# Side-chain changes in a minibinder directed at a Pyrodictium protein

The target was the RNA polymerase sigma factor 70 region 4 type 2 domain-containing protein from Pyrodictium.

Target sequence: MAGRFGLLTHKQARVLALREGRGLGFSEIARLLGTTRQDAAATYRRALANVEAARETLRVYRLATGIVVEAVKGIPLDSLVEKLLREADSRGVKLRWARAELRILLHGLLRDYLEGSRLSRPLALVAGKDGSIEAYPLEEARRVLKALDAGGSSP

Starting minibinder sequence: MFSPEQGERAVESLGRPRSAGVSPAARRQLRRVVHDNMIVKILEVAAELGRPVDPARLARMSNRELLRLYRRLERERARR

Predicted complex (target, then binder):
Amino acid sequence: MAGRFGLLTHKQARVLALREGRGLGFSEIARLLGTTRQDAAATYRRALANVEAARETLRVYRLATGIVVEAVKGIPLDSLVEKLLREADSRGVKLRWARAELRILLHGLLRDYLEGSRLSRPLALVAGKDGSIEAYPLEEARRVLKALDAGGSSP
Amino acid sequence: MFSPEQGERAVESLGRPRSAGVSPAARRQLRRVVHDNMIVKILEVAAELGRPVDPARLARMSNRELLRLYRRLERERARR
Repeated sequence: MAGRFGLLTHKQARVLALREGRGLGFSEIARLLGTTRQDAAATYRRALANVEAARETLRVYRLATGIVVEAVKGIPLDSLVEKLLREADSRGVKLRWARAELRILLHGLLRDYLEGSRLSRPLALVAGKDGSIEAYPLEEARRVLKALDAGGSSP
Repeated sequence: MFSPEQGERAVESLGRPRSAGVSPAARRQLRRVVHDNMIVKILEVAAELGRPVDPARLARMSNRELLRLYRRLERERARR
């Protein structure tokens, strides 16, 4: 565990914090770390690639293992809450969130995708066993799910 | 779509047994959603009162501090 932060090295995590969190330039970061400007910039680029790889990994993992509900444009938020609850029930999976909490999570998650109380674009919602809720563009989610089926059956 | 009070109750529910399996990341997600909504509500009330409030300052406040501020602003609005 020492020197590692998931997919990031300690150096990579430090460079991300200094660059993104504090807005420092690579020359200043290099001085603080005792390295060159070129090395600081390369470390940052590698750190960003690792962050993106982690995001892709989590997206695939969640789509492969979670409760997935497809949502068309125009569906009311409350209907999405009900769809998640019904899909979980039909699969015998107990969601860790009650209706009130799901509504709050979906409202926050989908804030930029609601027109009034209705969805403004098609999405896939994924509820994980850990209680996480994520939303992905519907076409993107369908491509991932199709690719998983083409390579073999879901577990 | 939900009041600051509803948000606080949802965060409080994280201590209940049915929430025991909720990951730290998922707990942070709920707290962040509630936090962001409180800021939006505070900014709305502050604008109605003509009292500028710095969004960056609000972002650094805890959910408890934001709820107290919201309730103070609401009481002021109610007196008008």

All structures and shifts in binding described here were predicted by computation, and none was confirmed by measurement.

## 1. Met1→Asp

Met1→Asp was a large gain for predicted binding, and this design became the current lead. At the binder's N-terminus, methionine had packed against the target's His107 and hydrogen-bonded to it through the backbone, whereas aspartate only grazed it. The binder's Phe2 took over the backbone bond, Ala10 replaced Phe2 against the target's Ile104, and Asn37 gained a hydrogen bond to the backbone of the target's Gly108. The benefit may have come from this resettling or from the added negative charge.

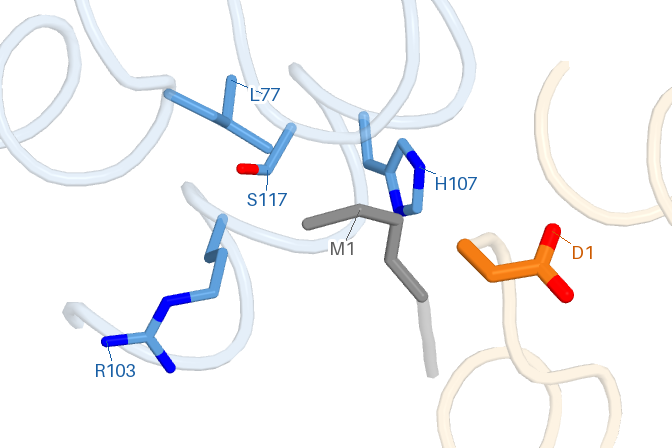
Met1→Asp near the target's Arg103 and His107, with the old side chain in gray, the new one in orange and target residues in blue. Each close-up shows one of several predicted models, with close polar atoms joined by dashes; only those that persist from model to model count as bonds in the text.

## 2. Ala20→Gly

Introducing Ala20→Gly raised the binder's predicted affinity, and the change was kept. Alanine, in the loop between the binder's first two helices, had made no stable contact, while glycine formed a backbone hydrogen bond to the target's Arg96. Glycine tolerates backbone angles that other residues disfavor, which plausibly let the loop fit the target better.

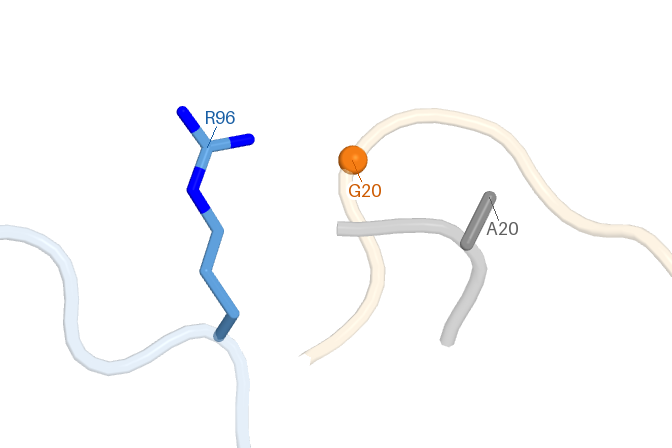
Ala20→Gly beside the target's Arg96, with the old binder laid onto the new pose.

## 3. Phe2→Tyr, Ala10→Arg and Val33→Leu

With Phe2→Tyr, Ala10→Arg and Val33→Leu, the modelled association deteriorated sharply, and the changes were discarded. No reliable binding arrangement emerged. In the current lead, Phe2 hydrogen-bonded through its backbone to the target's His107, Ala10 lay against Ile104, and Val33, in the binder's second helix, rested on the target's Leu105, Gly108 and Leu109. Each replacement was larger, so crowding was possible, but none could be blamed individually.

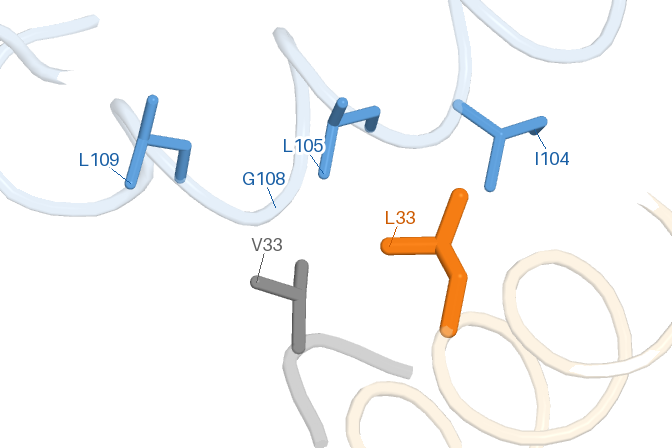
Val33→Leu near the target's Ile104, Leu105, Gly108 and Leu109, with the variant laid onto the earlier pose.

## 4. Phe2→Gly and Val33→Ala

The Phe2→Gly and Val33→Ala substitutions greatly reduced predicted affinity and were dropped. Again the binder could not be placed with confidence. Shrinking Val33 may have left a gap over the target's Leu105 and Gly108, while glycine at position 2 removed an aromatic ring and may have loosened the terminus. The two effects were not separated.

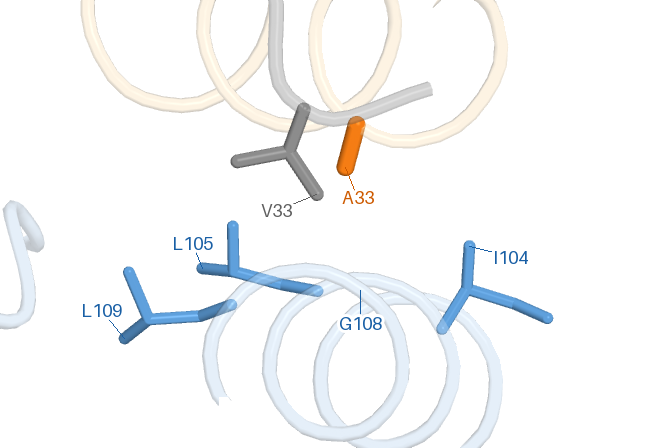
Val33→Ala near the target's Ile104, Leu105, Gly108 and Leu109, with the variant laid onto the earlier pose.

## 5. Leu69→Glu

Leu69→Glu was judged neutral for predicted binding, and the current lead stood. This position in the binder's fourth helix made no lasting contact with the target as either residue, which probably explained its indifference to a new charge.

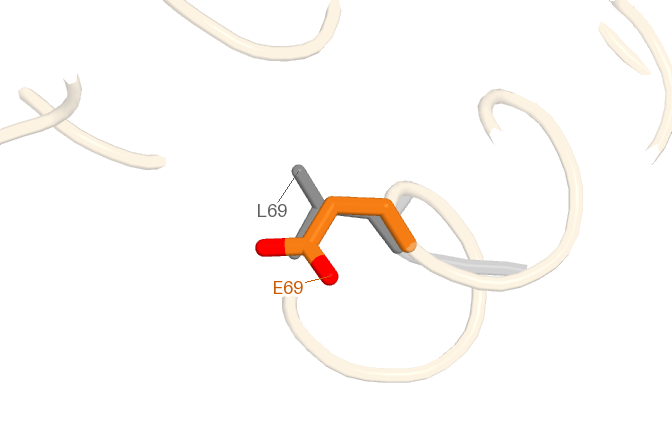
Leu69→Glu, with no target residue close enough to be drawn.

## 6. Asn37→Glu

Asn37→Glu was binding-neutral in the prediction and was not retained. Asparagine, in the binder's second helix, had hydrogen-bonded to the target's Arg111 and the backbone of Gly108. Glutamate stayed against Gly108 but instead formed a salt bridge with Arg111 and a hydrogen bond to His107, while the binder's Ala10 left the target's Ile104. One set of polar interactions had apparently been traded for another of similar worth.

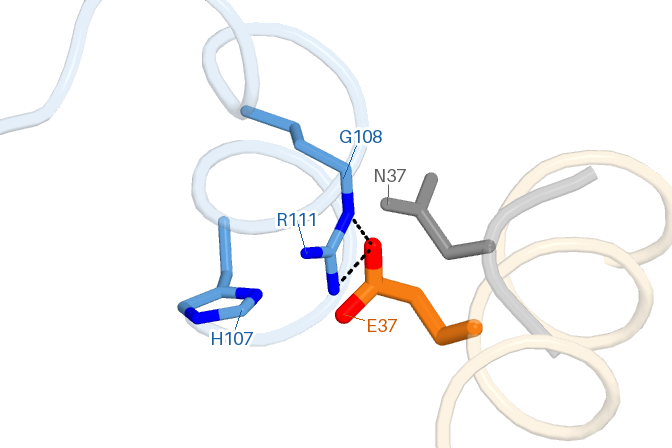
Asn37→Glu beside the target's His107, Gly108 and Arg111.

## 7. Gln6→Leu, Leu30→Ala and Asn37→Asp

Introducing Gln6→Leu, Leu30→Ala and Asn37→Asp lowered predicted affinity severely, and the design was rejected. It yielded no dependable model of the complex. The binder's Gln6 had only brushed the target's Ile104, and position 37 had already tolerated an acid. Suspicion therefore fell on removing Leu30's hydrophobic bulk from the target's Trp97 and Leu105, although that change was not tested alone.

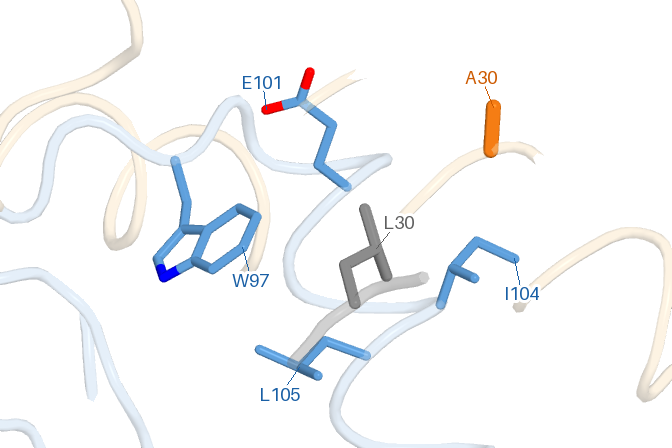
Leu30→Ala near the target's Trp97, Glu101, Ile104 and Leu105, with the variant laid onto the earlier pose.

## 8. Asp1→Pro

With Asp1→Pro, the modelled association weakened, so aspartate remained. Proline lay loosely beside the target's His107 and Ser117. The binder's Phe2 returned to the target's Ile104 as Ala10 left it, and Asn37 lost its hold on the target's Gly108. This partly reversed the rearrangement in design 1, suggesting that aspartate had contributed more than the mere removal of methionine.

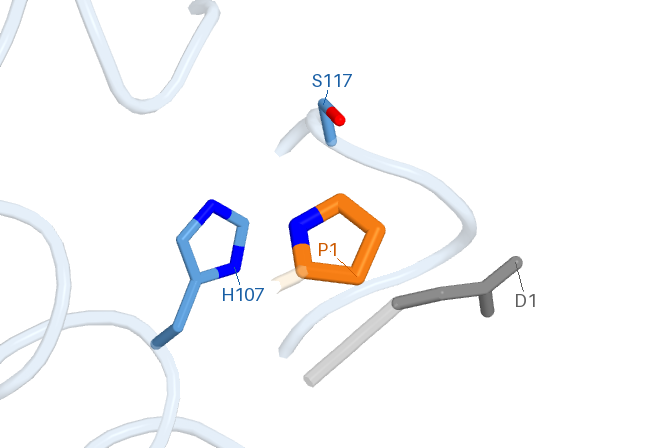
Asp1→Pro beside the target's His107 and Ser117.

## 9. Val22→Pro and Asn37→Met

The Val22→Pro and Asn37→Met substitutions enhanced predicted affinity, giving a new lead. Proline kept valine's packing against the target's Arg96 and Trp97 and may have stiffened the binder's loop. Methionine gave up asparagine's hydrogen bonds and lay across the target's Ile104, His107 and Gly108, a helical surface that could suit a flexible nonpolar chain. The binder's Ala26 and Leu30 also gained packing on the target's Ser132 and Ile104, respectively, although Ala10 left Ile104. The credit belonged to the pair.

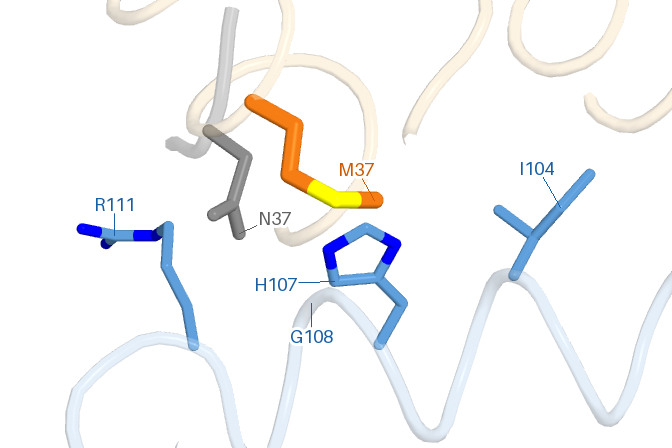
Asn37→Met beside the target's Ile104, His107, Gly108 and Arg111.

## 10. Ser23→Arg, Arg27→Lys and Leu69→Glu

Ser23→Arg, Arg27→Lys and Leu69→Glu together were judged favorable for predicted binding, and all were carried forward. Arginine at loop position 23 lost serine's side-chain hydrogen bond to the target's Asp130 but kept the backbone pairing and added packing against Arg96, despite their like charges. Lys27, like the arginine before it, scarcely reached the target's Trp97, and Glu69 remained out of contact. Elsewhere, the binder's Asp36 settled against the target's Arg111, and Ser13 lost its hydrogen bond to Glu101. Arg23 was the likeliest contributor, but it was not isolated.

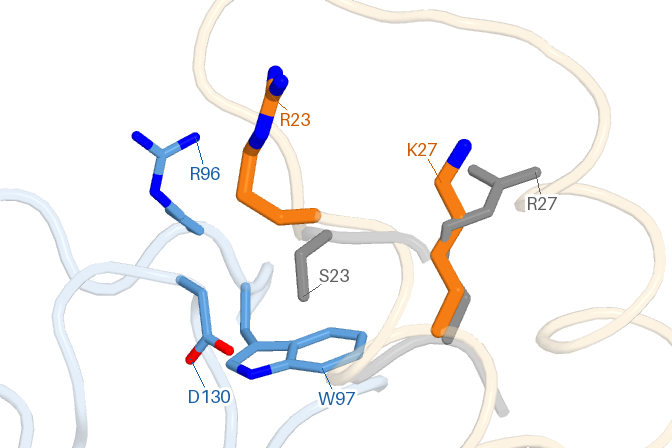
Ser23→Arg and Arg27→Lys near the target's Arg96, Trp97 and Asp130.

## 11. Gly20→Tyr

Gly20→Tyr was a large loss for predicted binding and was not adopted. In the current lead, glycine made only glancing contact with the target's Lys94 and Arg96, and the tyrosine ring added no real packing. Small shifts occurred around the target's Glu101 and Arg111, but the contacts did not explain so large a loss. As design 2 had suggested, the loop may have needed glycine's backbone freedom.

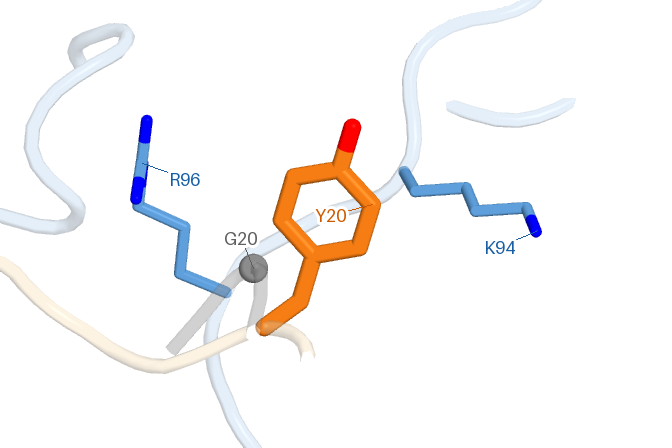
Gly20→Tyr near the target's Lys94 and Arg96.

## 12. Asp1→Glu

Introducing Asp1→Glu kept predicted affinity about level, and the current lead was unchanged. Either acid only skimmed the target's His107, and the binder's Asp36 lost its packing on the target's Arg111 without evident cost. Since methionine and proline had both fared worse than aspartate, negative charge seemed to matter more here than exact length.

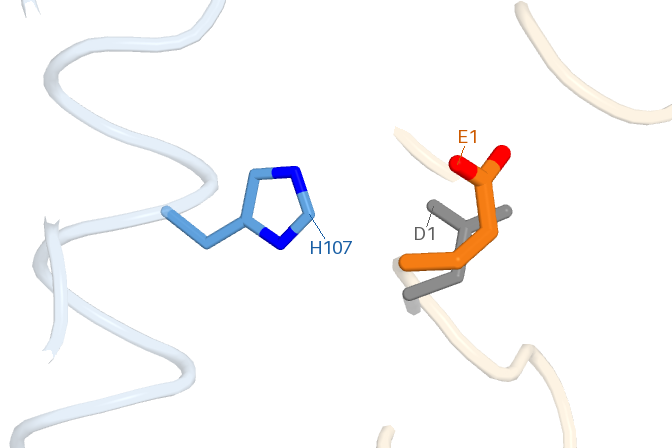
Asp1→Glu beside the target's His107.

## 13. Gly20→Asp and Gly21→Glu

With Gly20→Asp and Gly21→Glu, the modelled association deteriorated, and both glycines were retained. Asp20 did form salt bridges with the target's Lys94 and Arg96. However, position 21 lost its backbone hydrogen bond to Arg96, the binder's Pro22 and Arg23 came away from that residue, and Arg23 lost its backbone pairing with the target's Asp130. Charge complementarity, even with some new packing by the binder's second helix, apparently could not compensate for a displaced loop.

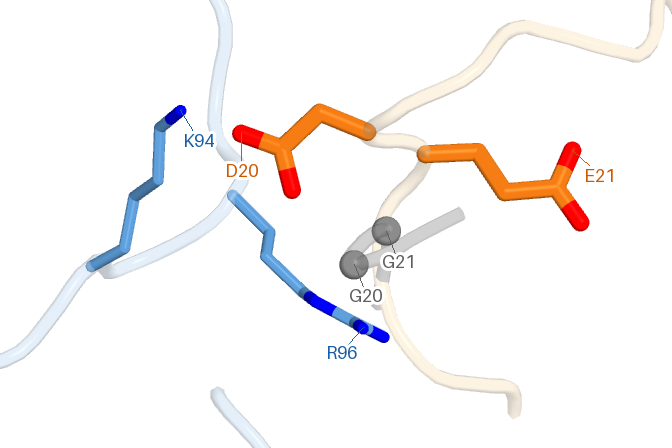
Gly20→Asp and Gly21→Glu beside the target's Lys94 and Arg96.

## 14. Phe2→Met

The Phe2→Met substitution strongly reduced predicted affinity and was discarded. Phenylalanine had by then only light contact with the target's Ile104 and His107, whereas methionine packed against Ile104. Farther away, however, the binder's Pro22 left the target's Arg96, and Arg23 lost its backbone bond to Asp130. The phenyl ring may have helped position the binder as a whole, which would also fit designs 3 and 4, though local contacts did not account for the loss.

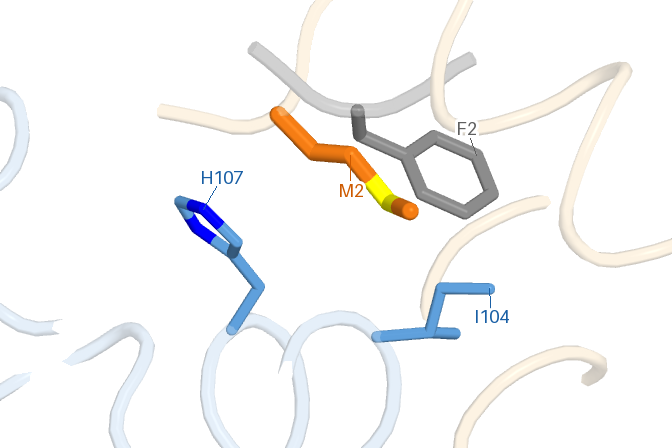
Phe2→Met beside the target's Ile104 and His107.

## 15. Gly21→Asn and Pro22→Val

Gly21→Asn with Pro22→Val was judged unfavorable for predicted binding, and the current lead stood. Asparagine lost glycine's backbone hydrogen bond to the target's Arg96, and valine packed on Arg96 but not Trp97. The binder's Arg18 and Arg23 also lost their hydrogen bonds to the target's backbone at Arg96 and Asp130, respectively. The resemblance to design 13 pointed toward Gly21, although the proline may have mattered too.

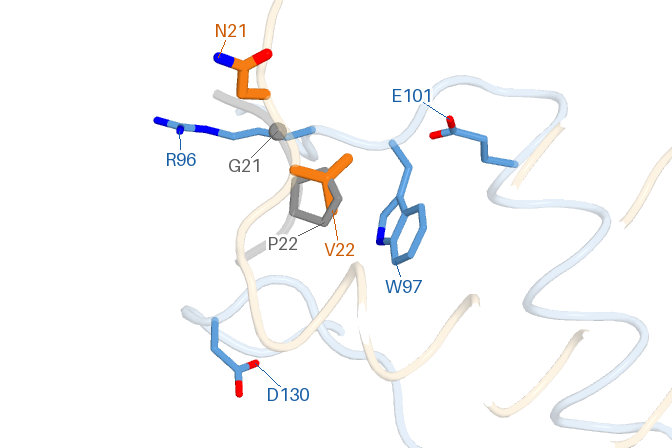
Gly21→Asn and Pro22→Val near the target's Arg96, Trp97, Glu101 and Asp130.

## 16. Arg23→Ala, Val33→Ala and Asp36→Glu

Arg23→Ala, Val33→Ala and Asp36→Glu were together a loss for predicted binding and were not kept. Ala23 preserved the backbone pairing with the target's Asp130 but no longer packed on Arg96. Ala33 fell short of valine's packing on the target's Leu105 and Gly108, and the longer Glu36 lost aspartate's salt bridge with Arg111. Each change removed an interaction, so any of them could have contributed.

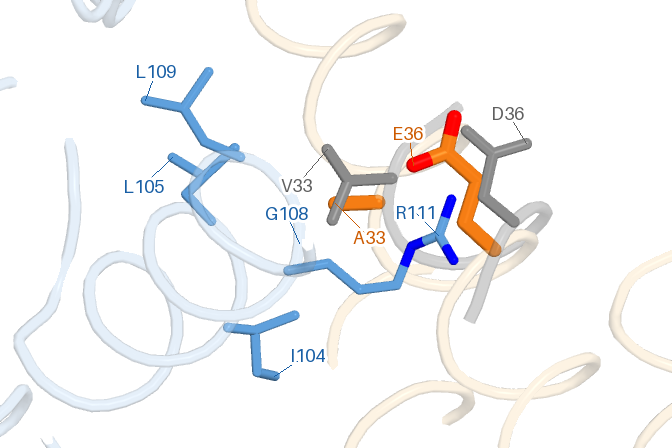
Val33→Ala and Asp36→Glu near the target's Leu105, Gly108 and Arg111.

## 17. Arg23→His and Lys27→Ala

Introducing Arg23→His and Lys27→Ala lowered predicted affinity, and the pair was rejected. Histidine held on to the target's Asp130 but lost the packing on Arg96, and the binder's Arg18 lost its hydrogen bond to that residue's backbone. Position 27 remained marginal to the target's Trp97. Arginine's reach may have been valuable at position 23, though the removal of two positive charges could also have counted.

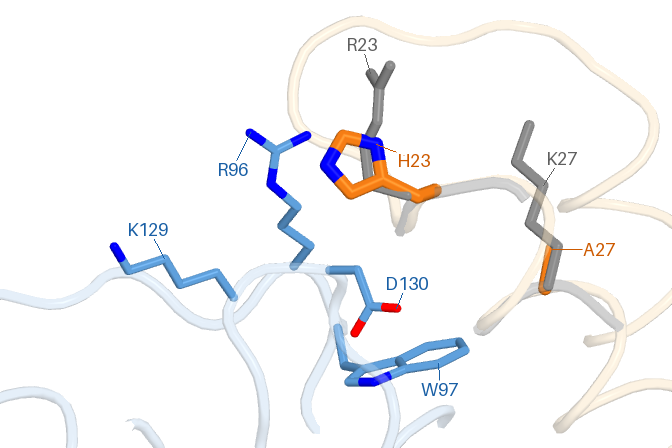
Arg23→His and Lys27→Ala near the target's Arg96, Trp97 and Asp130.

## The final design and the target's preferences

Design 10 was the best overall, with a confidently modelled interface and far better predicted binding than the start. It carried Met1→Asp, Ala20→Gly, Val22→Pro, Ser23→Arg, Arg27→Lys, Asn37→Met and Leu69→Glu.

Final sequence: DFSPEQGERAVESLGRPRSGGPRPAAKRQLRRVVHDMMIVKILEVAAELGRPVDPARLARMSNRELLREYRRLERERARR

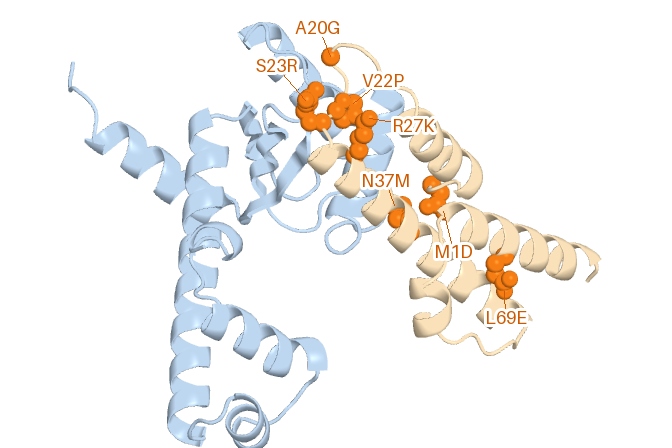
The final complex, with the target in pale blue, the binder in pale orange and side chains that differ from the start as orange spheres.

The predictions favored a binder whose second helix laid nonpolar side chains on the target: Ala26 and Leu30 on Trp97, and Leu30, Val33 and Met37 along the helical face from Ile104 to Gly108. Polar groups flanked this patch, with the binder's Gln29 bonded to the backbone of the target's Ile133 and Asp36 paired with Arg111.

They also favored a loop fitted closely to the target's Arg96 and Asp130, with glycines at positions 20 and 21, proline at 22 and a long arginine at 23, while the binder's Arg18 formed a salt bridge with the target's Glu101. At the N-terminus, an acid followed by phenylalanine was preferred despite little direct contact.

The changes to avoid, by these predictions, were replacing Phe2 or the loop glycines, even to gain salt bridges. Shrinking Leu30, resizing Val33 and shortening Arg23 also appeared unfavorable, though each was tested only alongside other changes.